The binder, an antibody Fv, covers a surface of strands, loops and helices, rich in aromatic and aliphatic side chains, on a chitin-binding type-2 domain-containing protein from Eumalacostraca.

Target: MDRSAYYADTDNDCQIFHVCLPIEDDAGQIVETAHFSFICGNQTIFDQSTLTCNDEENALPCDEAKNFYDVINAEFGVLPEQ

Starting binder: VH: DVQLQESGPSLVKPSQTLSLTCSVTGDFSFFIIPSWIRKFPGNRLEYMGYVDLFDMTYYNPSLKSRISITRDTSKNQYYLDLNSVTTEDTATYYCANGNGFYWGQGTLVTVSA VL: DIVLTQSPATLSVTPGNSVSLSCRASQSIDYYLHWYQQKSHESPRLLIKYAKYRHSGIPSRFRGRGRGTRFRLSINSVETEDFGMYFCQQSERSPRTFGGGTKLEIK

Backbone model:
């Protein structure tokens, strides 16, 4: 299970993105989910398909970001093998 | 308008640690999934690993405990340490970001006595 | 590890003609297959992500298709700038792996 999830904020024209991190107790149970918000700088937007802040002309259009939420987040967060 | 640049020695002796730096210029938040990838002579590519925003590391099992990927967000840099190198570690090393889709220019590291 | 087998190893083509490059996975990778181009002394350049989505700035003559274990990259009307190496890469399972490459060269 991916531990972190990344989401372009389409309500803010993808100028902000969010990262959700599940927090576990000693027994491995999720007790809360931490939310972090970040602003893309210098007139860039968050490209959901590459997880980058990029110039709008070179980035995934913001109205297409939601199509990549599941694809991208299923790909990350694979824990290292012990 | 983000750029990645590898830096470090071009020659390393066997049994030493290969240490490289990736410098990221442009948007600071681009620093989400810093990765290292290498290309061996003969065009074989190997994805070495990455570190996430929370410093969790995901290494190729072929490199096991020899590899360490770390970052310093205050400097917009991240680092590769590969321990106990042999001549088989001779390769062009690339830093990458953006889910591994954006690559630096690469730096050739030769491991030779 | 998931093995990606690219064929052919070398493909000779006259500019203006069209080609198709193959990448086969040892087990299903759904659509988590990406294509890169690498010219001599350059870093790899992303062409196609997630089997079929052209990356920003990539000409429409590049088209990807496939799902599961069989993938193709088509280049319609090859231009002189297209010669070089082409790699497929999967991101479905750790570790991420690359194919051995196809060299596209002038006939």
């Amino acid at each position: 299970m991916d531990r972190s999830a990344y989401y372009a904020d389409t309500d803010n024209d993808c100028q902000i993105f969010h990262v959700c991190l599940p927090i576990e107790d000693d027994a491995g149970q999720i007790v809360e989910t931490a939310h972090f918000s970040f602003i893309c700088g210098n007139q860039t937007i968050f490209d959901q398909s590459t997880l980058t802040c990029n110039d709008e002309e070179n980035a995934l259009p913001c109205d297409e970001a939601k199509n990549f939420y599941d694809v991208i987040n299923a790909e990350f967060g694979v824990l290292p093998e012990q | 308008d983000v750029q990645l640049q590898e830096s470090g020695p071009s020659l390393v002796k066997p049994s030493q640690t290969l240490s490289l730096t990736c410098s990221v210029t442009g948007d600071f938040s681009f620093f989400i999934i810093p990765s290292w990838i290498r290309k061996f002579p003969g065009n074989r590519l190997e994805y070495m690993g990455y570190v996430d925003l929370f410093d969790m590391t995901y290494y190729n099992p072929s490199l096991k405990s020899r590899i360490s990927i770390t970052r310093d967000t205050s400097k917009n840099q991240y680092y590769l340490d590969l321990n106990s190198v042999t001549t088989e570690d001779t390769a062009t090393y690339y830093c990458a970001n953006g889910n591994g889709f954006y690559w630096g220019q690469g730096t050739l590291v030769t491991v030779s006595a | 590890d998931i093995v990606l087998t690219q064929s052919p190893a070398t493909l000779s083509v006259t500019p203006g003609n069209s080609v198709s490059l193959s990448c086969r996975a040892s087990q299903s990778i759904d659509y988590y297959l990406h294509w890169y181009q690498q010219k001599s002394h350059e870093s790899p350049r992303l062409l196609i992500k997630y089997a079929k989505y052209r990356h920003s700035g990539i000409p429409s003559r590049f088209r990807g298709r496939g799902r599961g274990t069989r993938f193709r990259l088509s280049i319609n009307s090859v231009e002189t700038e297209d010669f070089g190496m082409y790699f497929c890469q999967q991101s479905e399972r750790s570790p991420r792996t690359f194919g051995g490459g196809t060299k596209l060269e002038i006939k």

H: and L: mark the binder's heavy and light chains, numbered sequentially; target residues have no prefix. All structures and changes in binding are predicted, not measured. Each design mutates the working design, the best so far, and only improvements carry forward.

After H:Phe54 to Tyr, L:Ser91 to Val and L:Ser94 to Glu, does predicted binding go down?

Result: Yes, it goes down. H:Phe54, in CDR-H2, lies against Val19, Leu21 and Phe36, where an added hydroxyl may fit poorly. Valine cannot keep L:Ser91's hydrogen bond to Glu75. The variant has no reliable pose to separate these explanations.

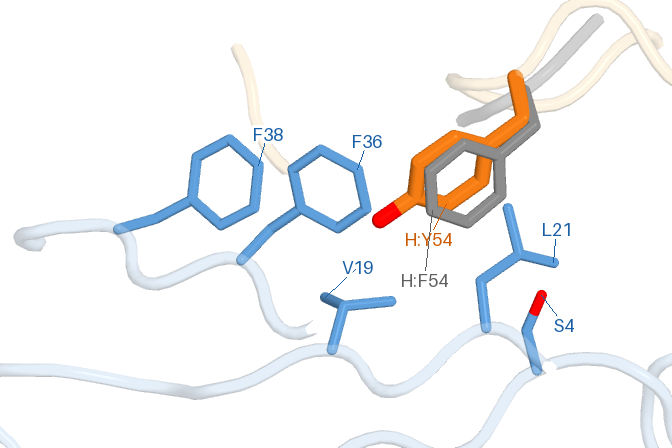
H:Phe54 to Tyr near Val19, Leu21 and Phe36, with the old side chain gray, the new orange and target residues blue. The close-ups each come from a single predicted structure, whose polar contacts are dashed; the text counts only contacts that most of the models share.

How would you describe the impact of H:Asp27 to Leu on binding?

Result: Negative, the prediction suggests. This CDR-H1 aspartate only grazes Thr44, and the variant cannot be placed confidently, so contacts do not explain the loss.

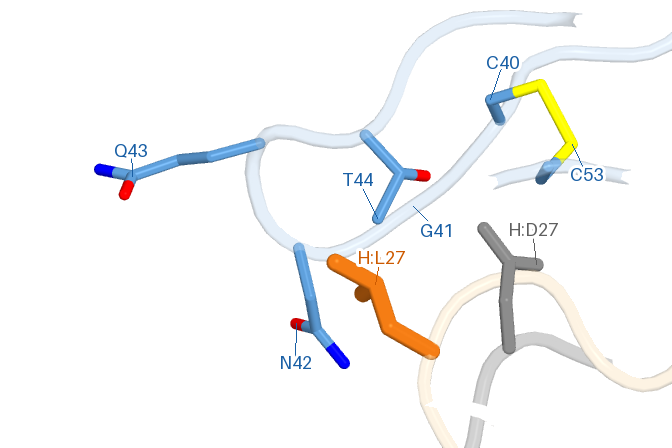
H:Asp27 to Leu near Asn42 and Thr44.

What would you anticipate from H:Ile32 to Asp, H:Leu53 to Pro and H:Gly98 to Phe?

Result: A decline in predicted binding. H:Ile32 nestles among Tyr6, Phe17, Phe46 and Leu51, where burying a charge is probably costly. Proline may distort CDR-H2 beside Tyr6. With the pose uncertain, the new phenylalanine's contribution is unknown.

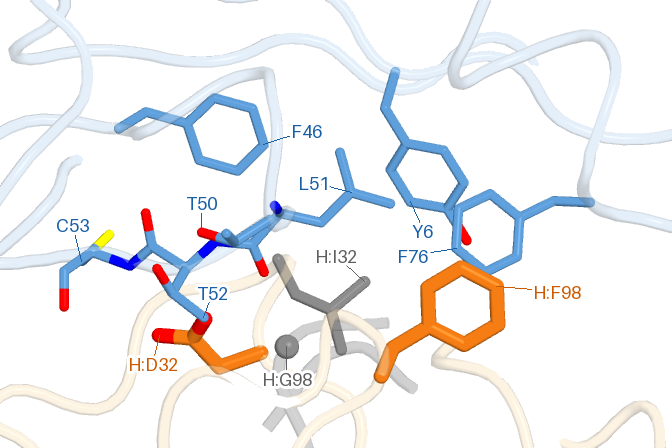
H:Ile32 to Asp and H:Gly98 to Phe near Tyr6, Phe46 and Leu51.

Do H:Leu53 to Ala, H:Phe54 to Leu and L:Tyr50 to Asn give better affinity than the working design has?

Result: No, poorer predicted affinity. L:Tyr50 contacts the helical Phe68, Val71 and Ile72 and hydrogen-bonds to Glu75. No dependable pose emerges, but all three mutations shrink contacting side chains, plausibly sacrificing hydrophobic packing.

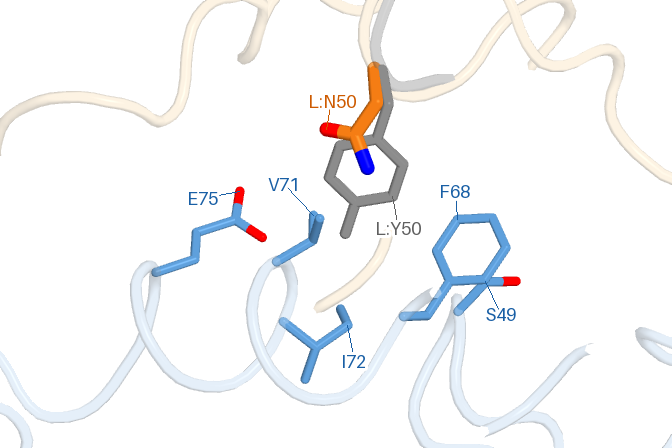
L:Tyr50 to Asn near Phe68, Val71, Ile72 and Glu75.

Should the L:Lys49 to Glu variant bind worse than the working design?

Result: Yes, it is predicted to bind worse. The framework lysine rests against Ser49; the glutamate's placement is unresolved. Reversing the charge may be unfavorable against this acidic target.

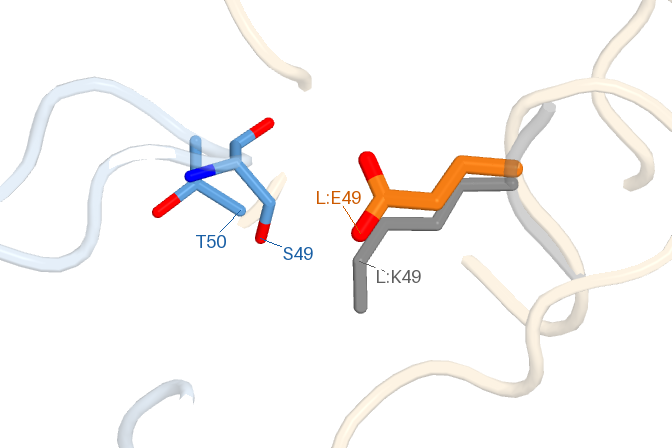
L:Lys49 to Glu near Ser49 and Thr50.

Would a design with H:Phe31 to Ile, H:Gly98 to Phe and L:Arg96 to His be preferred?

Result: Yes, it is predicted to bind far better and becomes the working design. Where glycine only skimmed the target, H:Phe98 in CDR-H3 reaches Leu51, Ile72 and Phe76, probably filling hydrophobic space between strand and helix. H:Ile31 and L:His96 touch lightly. The pose shifts: the heavy chain's N-terminus gains hydrogen bonds to Asn54 and Asp55, while H:Asn99 loses its backbone bond to Thr50. No mutation earns sole credit.

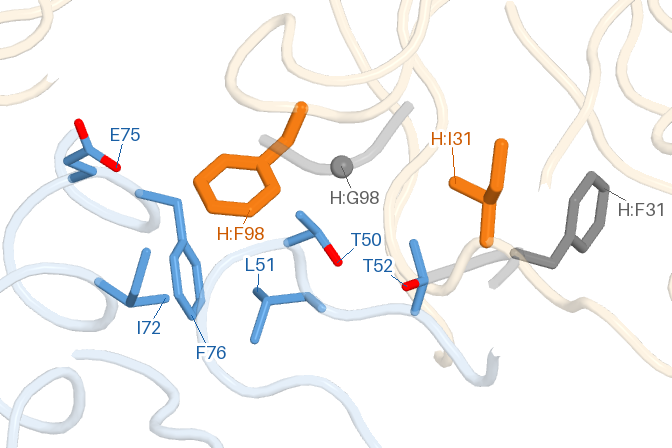
H:Gly98 to Phe and H:Phe31 to Ile near Leu51, Ile72 and Phe76.

After H:Leu53 to Lys, H:Phe98 to Ser and H:Asn99 to Tyr, does predicted binding go down?

Result: Yes, steeply, leaving no trustworthy pose. Serine removes the ring beside Leu51, Ile72 and Phe76, and lysine brings charge to where H:Leu53 meets Phe17 and Phe38. Either could disrupt hydrophobic packing.

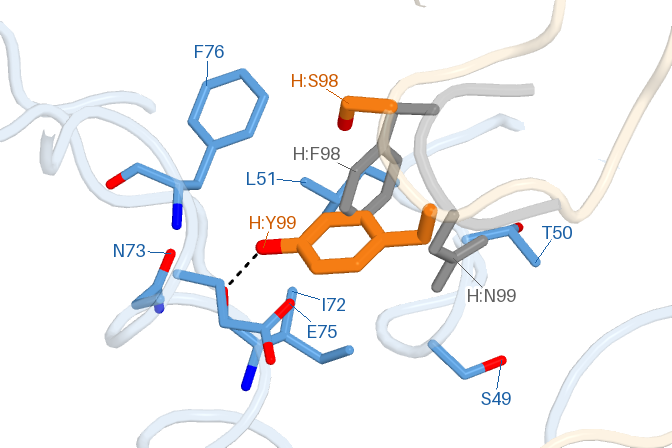
H:Asn99 to Tyr and H:Phe98 to Ser near Ser49, Leu51 and Phe76.

What is the impact of H:Phe30 to Arg, H:Phe54 to Val and H:Asn97 to Tyr?

Result: Strongly negative for predicted binding. The original residues bond to Cys53's backbone, cover Val19 and Phe36, and bond to Thr50's backbone, respectively. Valine may be too short and tyrosine too bulky, though the new contacts are unresolved.

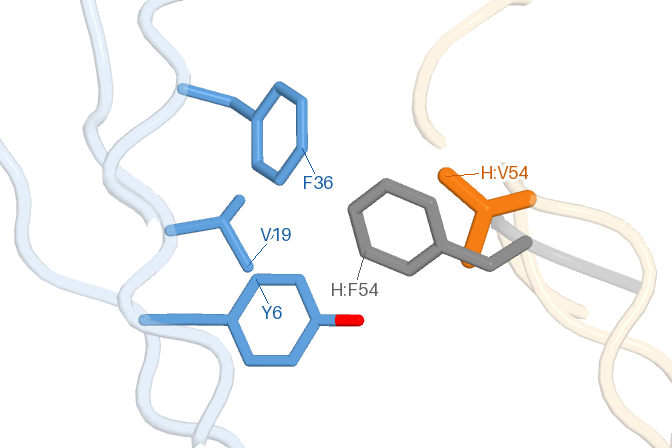
H:Phe54 to Val near Val19 and Phe36.

What would you expect from H:Ser29 to Asp, H:Phe54 to Lys and H:Tyr58 to Arg?

Result: A large decline in modelled binding, with no settled pose. Charges replace the rings lying against Val19 and Phe36 (H:Phe54) and Pro80 (H:Tyr58), probably a poor match for these nonpolar partners.

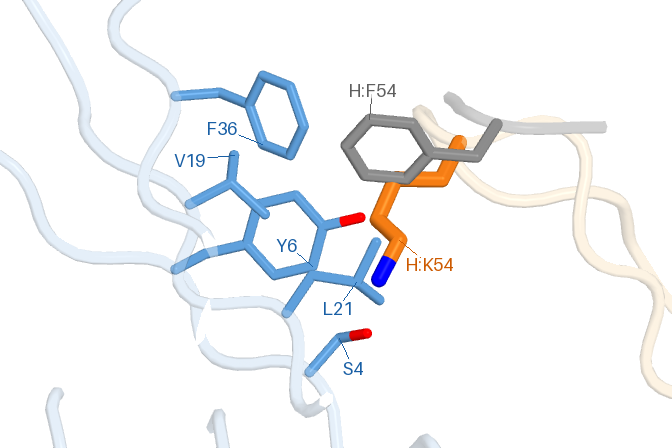
H:Phe54 to Lys near Val19, Leu21 and Phe36.

Do H:Ile32 to His, H:Asp52 to Glu and L:Ser94 to Arg give better affinity?

Result: Yes, better predicted affinity, and all three are kept. H:His32 retains Phe17, Phe46 and the backbone bond to Leu51, and adds Thr52 and Cys53. Aspartate only brushed Tyr6, whereas the longer H:Glu52 hydrogen-bonds to Ser4 and Tyr6 and forms a salt bridge with Arg3. L:Arg94 trades Val78 and Pro80 for Glu75, though it approaches the like-charged Arg3. Longer reach may help, but the effects are not isolated.

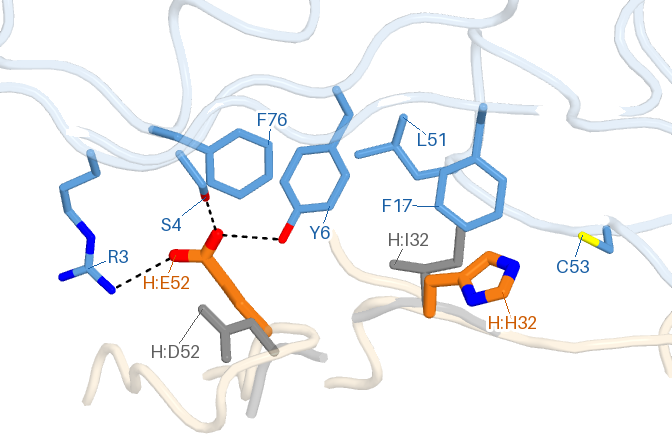
H:Ile32 to His and H:Asp52 to Glu near Arg3, Ser4, Tyr6 and Phe17.

Should a design with H:Phe54 to Thr, H:Phe98 to Met and L:Arg93 to Trp bind worse?

Result: Yes, far worse by prediction, and its pose is uncertain. L:Arg93 has no stable contact, so the likelier cause is losing the rings against Val19, Phe36 and Phe38 and against Leu51, Ile72 and Phe76.

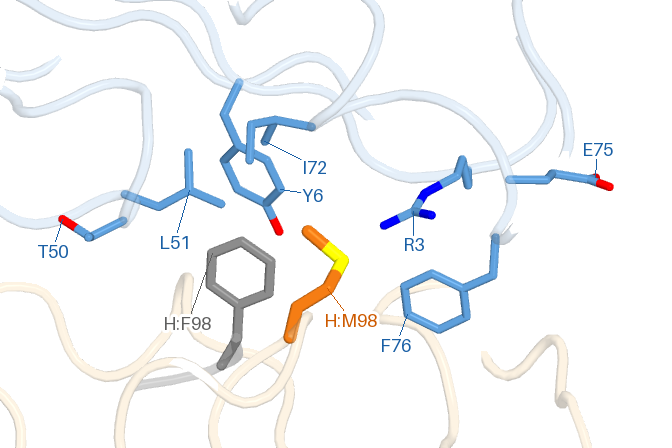
H:Phe98 to Met near Leu51, Ile72 and Phe76.

Would H:Phe98 to Leu be preferred over the working design?

Result: No, the working design is predicted to bind far better. Phenylalanine touches Thr50, Leu51, Ile72, Glu75 and Phe76; leucine keeps only Phe76. This lone mutation suggests that hydrophobicity is not enough, and that the broad ring is needed to span strand and helix.

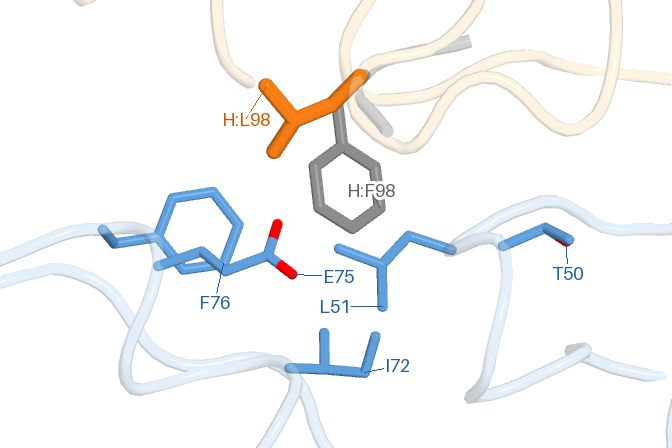
H:Phe98 to Leu near Leu51, Ile72 and Phe76.

After H:Asn99 to Leu, does predicted binding go down?

Result: No, it goes up instead, and leucine is kept. The hydrogen bond to Ser49's backbone disappears, and leucine merely brushes Glu75. However, L:Lys49 gains contact with Ser49 and Phe68, and L:Tyr50 with Ile72, so the benefit may come from better seating of the light chain.

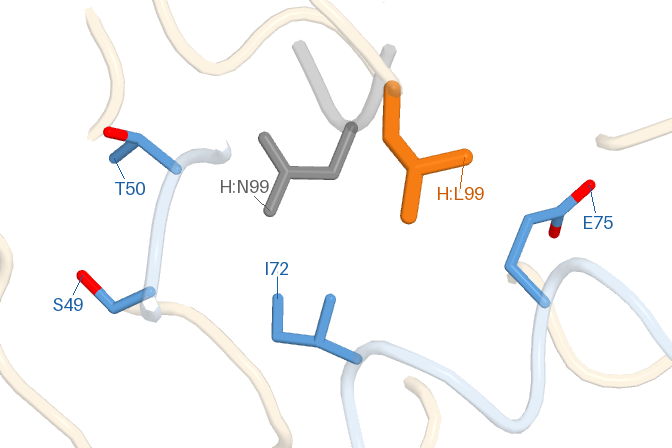
H:Asn99 to Leu near Ser49, Ile72 and Glu75.

How would you describe the impact of H:Ile33 to Val, H:Asn97 to Gln and L:Tyr31 to Phe?

Result: Strongly negative for computed binding. H:Val33 keeps Phe76 but loses Tyr6 and Leu51, while L:Phe31 still meets Val71. H:Gln97 adds a bond to Leu51's backbone, yet H:Phe30 loses its bond to Cys53. Small changes in length may unsettle a close fit.

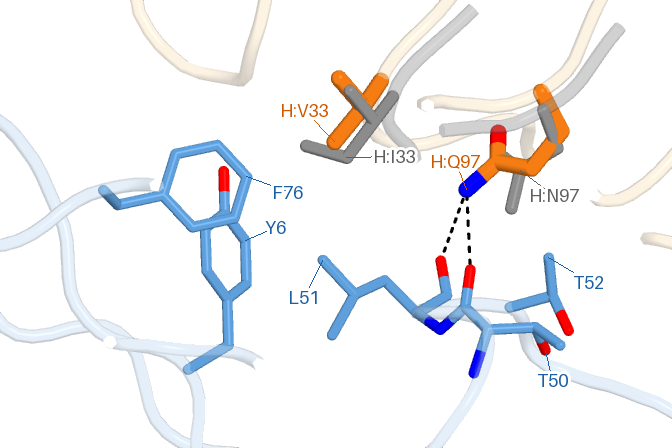
H:Ile33 to Val and H:Asn97 to Gln near Tyr6, Thr50 and Leu51.

If you tried H:Phe30 to Ser, what would you anticipate?

Result: A large predicted decline. Both residues make the same backbone hydrogen bond with Cys53, so the contacts offer no explanation. The ring might support the shape of CDR-H1.

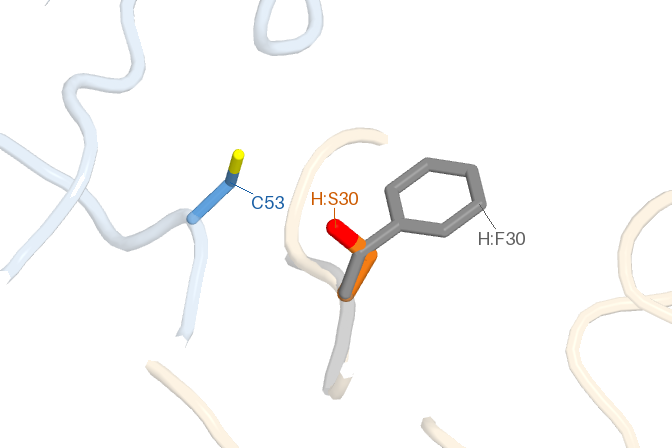
H:Phe30 to Ser near Cys53.

Do H:Phe28 to Gly, H:Phe30 to Met and H:Tyr50 to Leu improve affinity?

Result: No, predicted affinity is poorer. Contacts at the two CDR-H1 positions change little, but leucine loses H:Tyr50's hydrogen bond to Glu75 and its contact with Phe76. L:Arg94 and L:His96 also lose bonds to Glu75. Although L:Ser91 gains one, this thinner polar network may explain the decline.

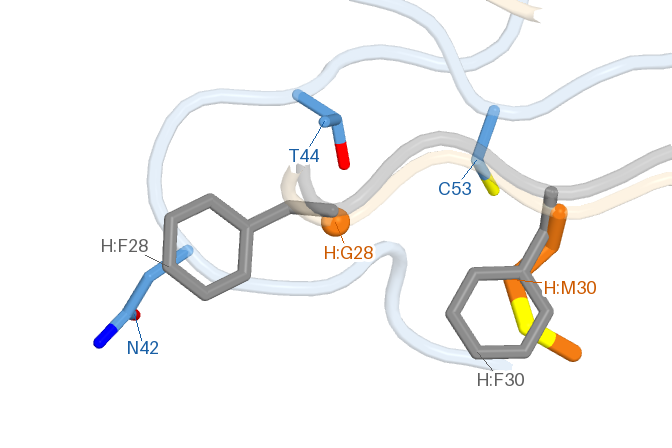
H:Phe28 to Gly and H:Phe30 to Met near Asn42, Thr44 and Cys53.

Should a design with H:Phe28 to Arg, H:Leu53 to Ile and L:Tyr31 to Ser bind worse?

Result: No, predicted binding is about the same, so the working design stays. H:Arg28 replaces glancing contacts with hydrogen bonds to Asn42's backbone and Gln43, H:Ile53 adds Phe38, and L:Ser31 loses Val71. Gains and losses may cancel.

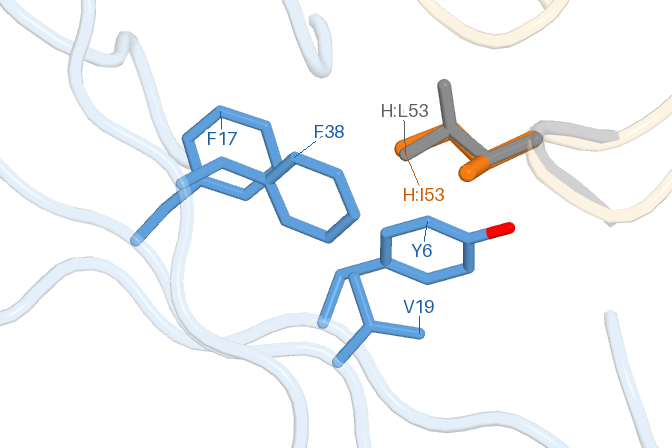
H:Leu53 to Ile near Tyr6, Phe17 and Phe38.

Would H:Tyr102 to His be preferred for engaging the target?

Result: No, the working design is predicted to bind far better. This CDR-H3 tyrosine lies across Thr50 and Thr52 and hydrogen-bonds to Asn54. Histidine only skims Thr50 and Asn54, probably because it is too short to do both jobs.

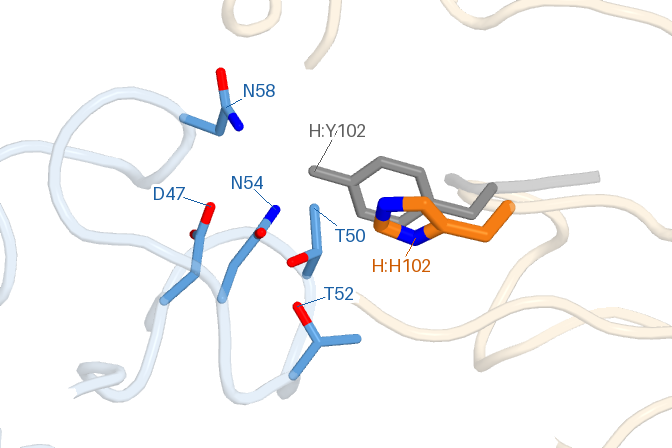
H:Tyr102 to His near Thr50, Thr52 and Asn54.

The best design overall, predicted to bind far better than the start, carries H:Phe31 to Ile, H:Ile32 to His, H:Asp52 to Glu, H:Gly98 to Phe, H:Asn99 to Leu, L:Ser94 to Arg and L:Arg96 to His.

Final binder: VH: DVQLQESGPSLVKPSQTLSLTCSVTGDFSFIHIPSWIRKFPGNRLEYMGYVELFDMTYYNPSLKSRISITRDTSKNQYYLDLNSVTTEDTATYYCANFLGFYWGQGTLVTVSA VL: DIVLTQSPATLSVTPGNSVSLSCRASQSIDYYLHWYQQKSHESPRLLIKYAKYRHSGIPSRFRGRGRGTRFRLSINSVETEDFGMYFCQQSERRPHTFGGGTKLEIK

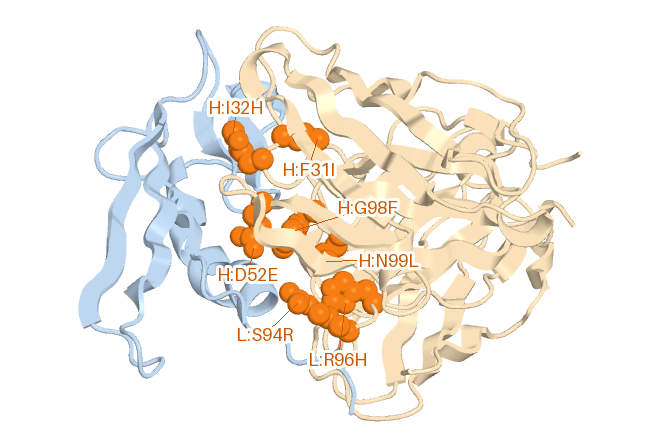
The final complex, with the target pale blue, the binder pale orange and mutated side chains as orange spheres.

What does this target want from a binder?

The predictions favor phenylalanine at H:98, bridging Leu51, Ile72 and Phe76, and tyrosine at H:102, along Thr50 to Asn54. Single mutations also support H:Phe30, H:Leu99, H:Asp27 and L:Lys49. Combined mutations point, less firmly, to H:Phe54 and H:Ile33 on hydrophobic patches, H:His32 against Phe17 and Phe46, H:Glu52 reaching Ser4 and Tyr6, and polar partners for Glu75 at H:Tyr50, L:Arg94 and L:His96. The predictions disfavor shrinking the central aromatic residues, putting charges on the hydrophobic patches, and assuming that a side chain with little target contact is free to change.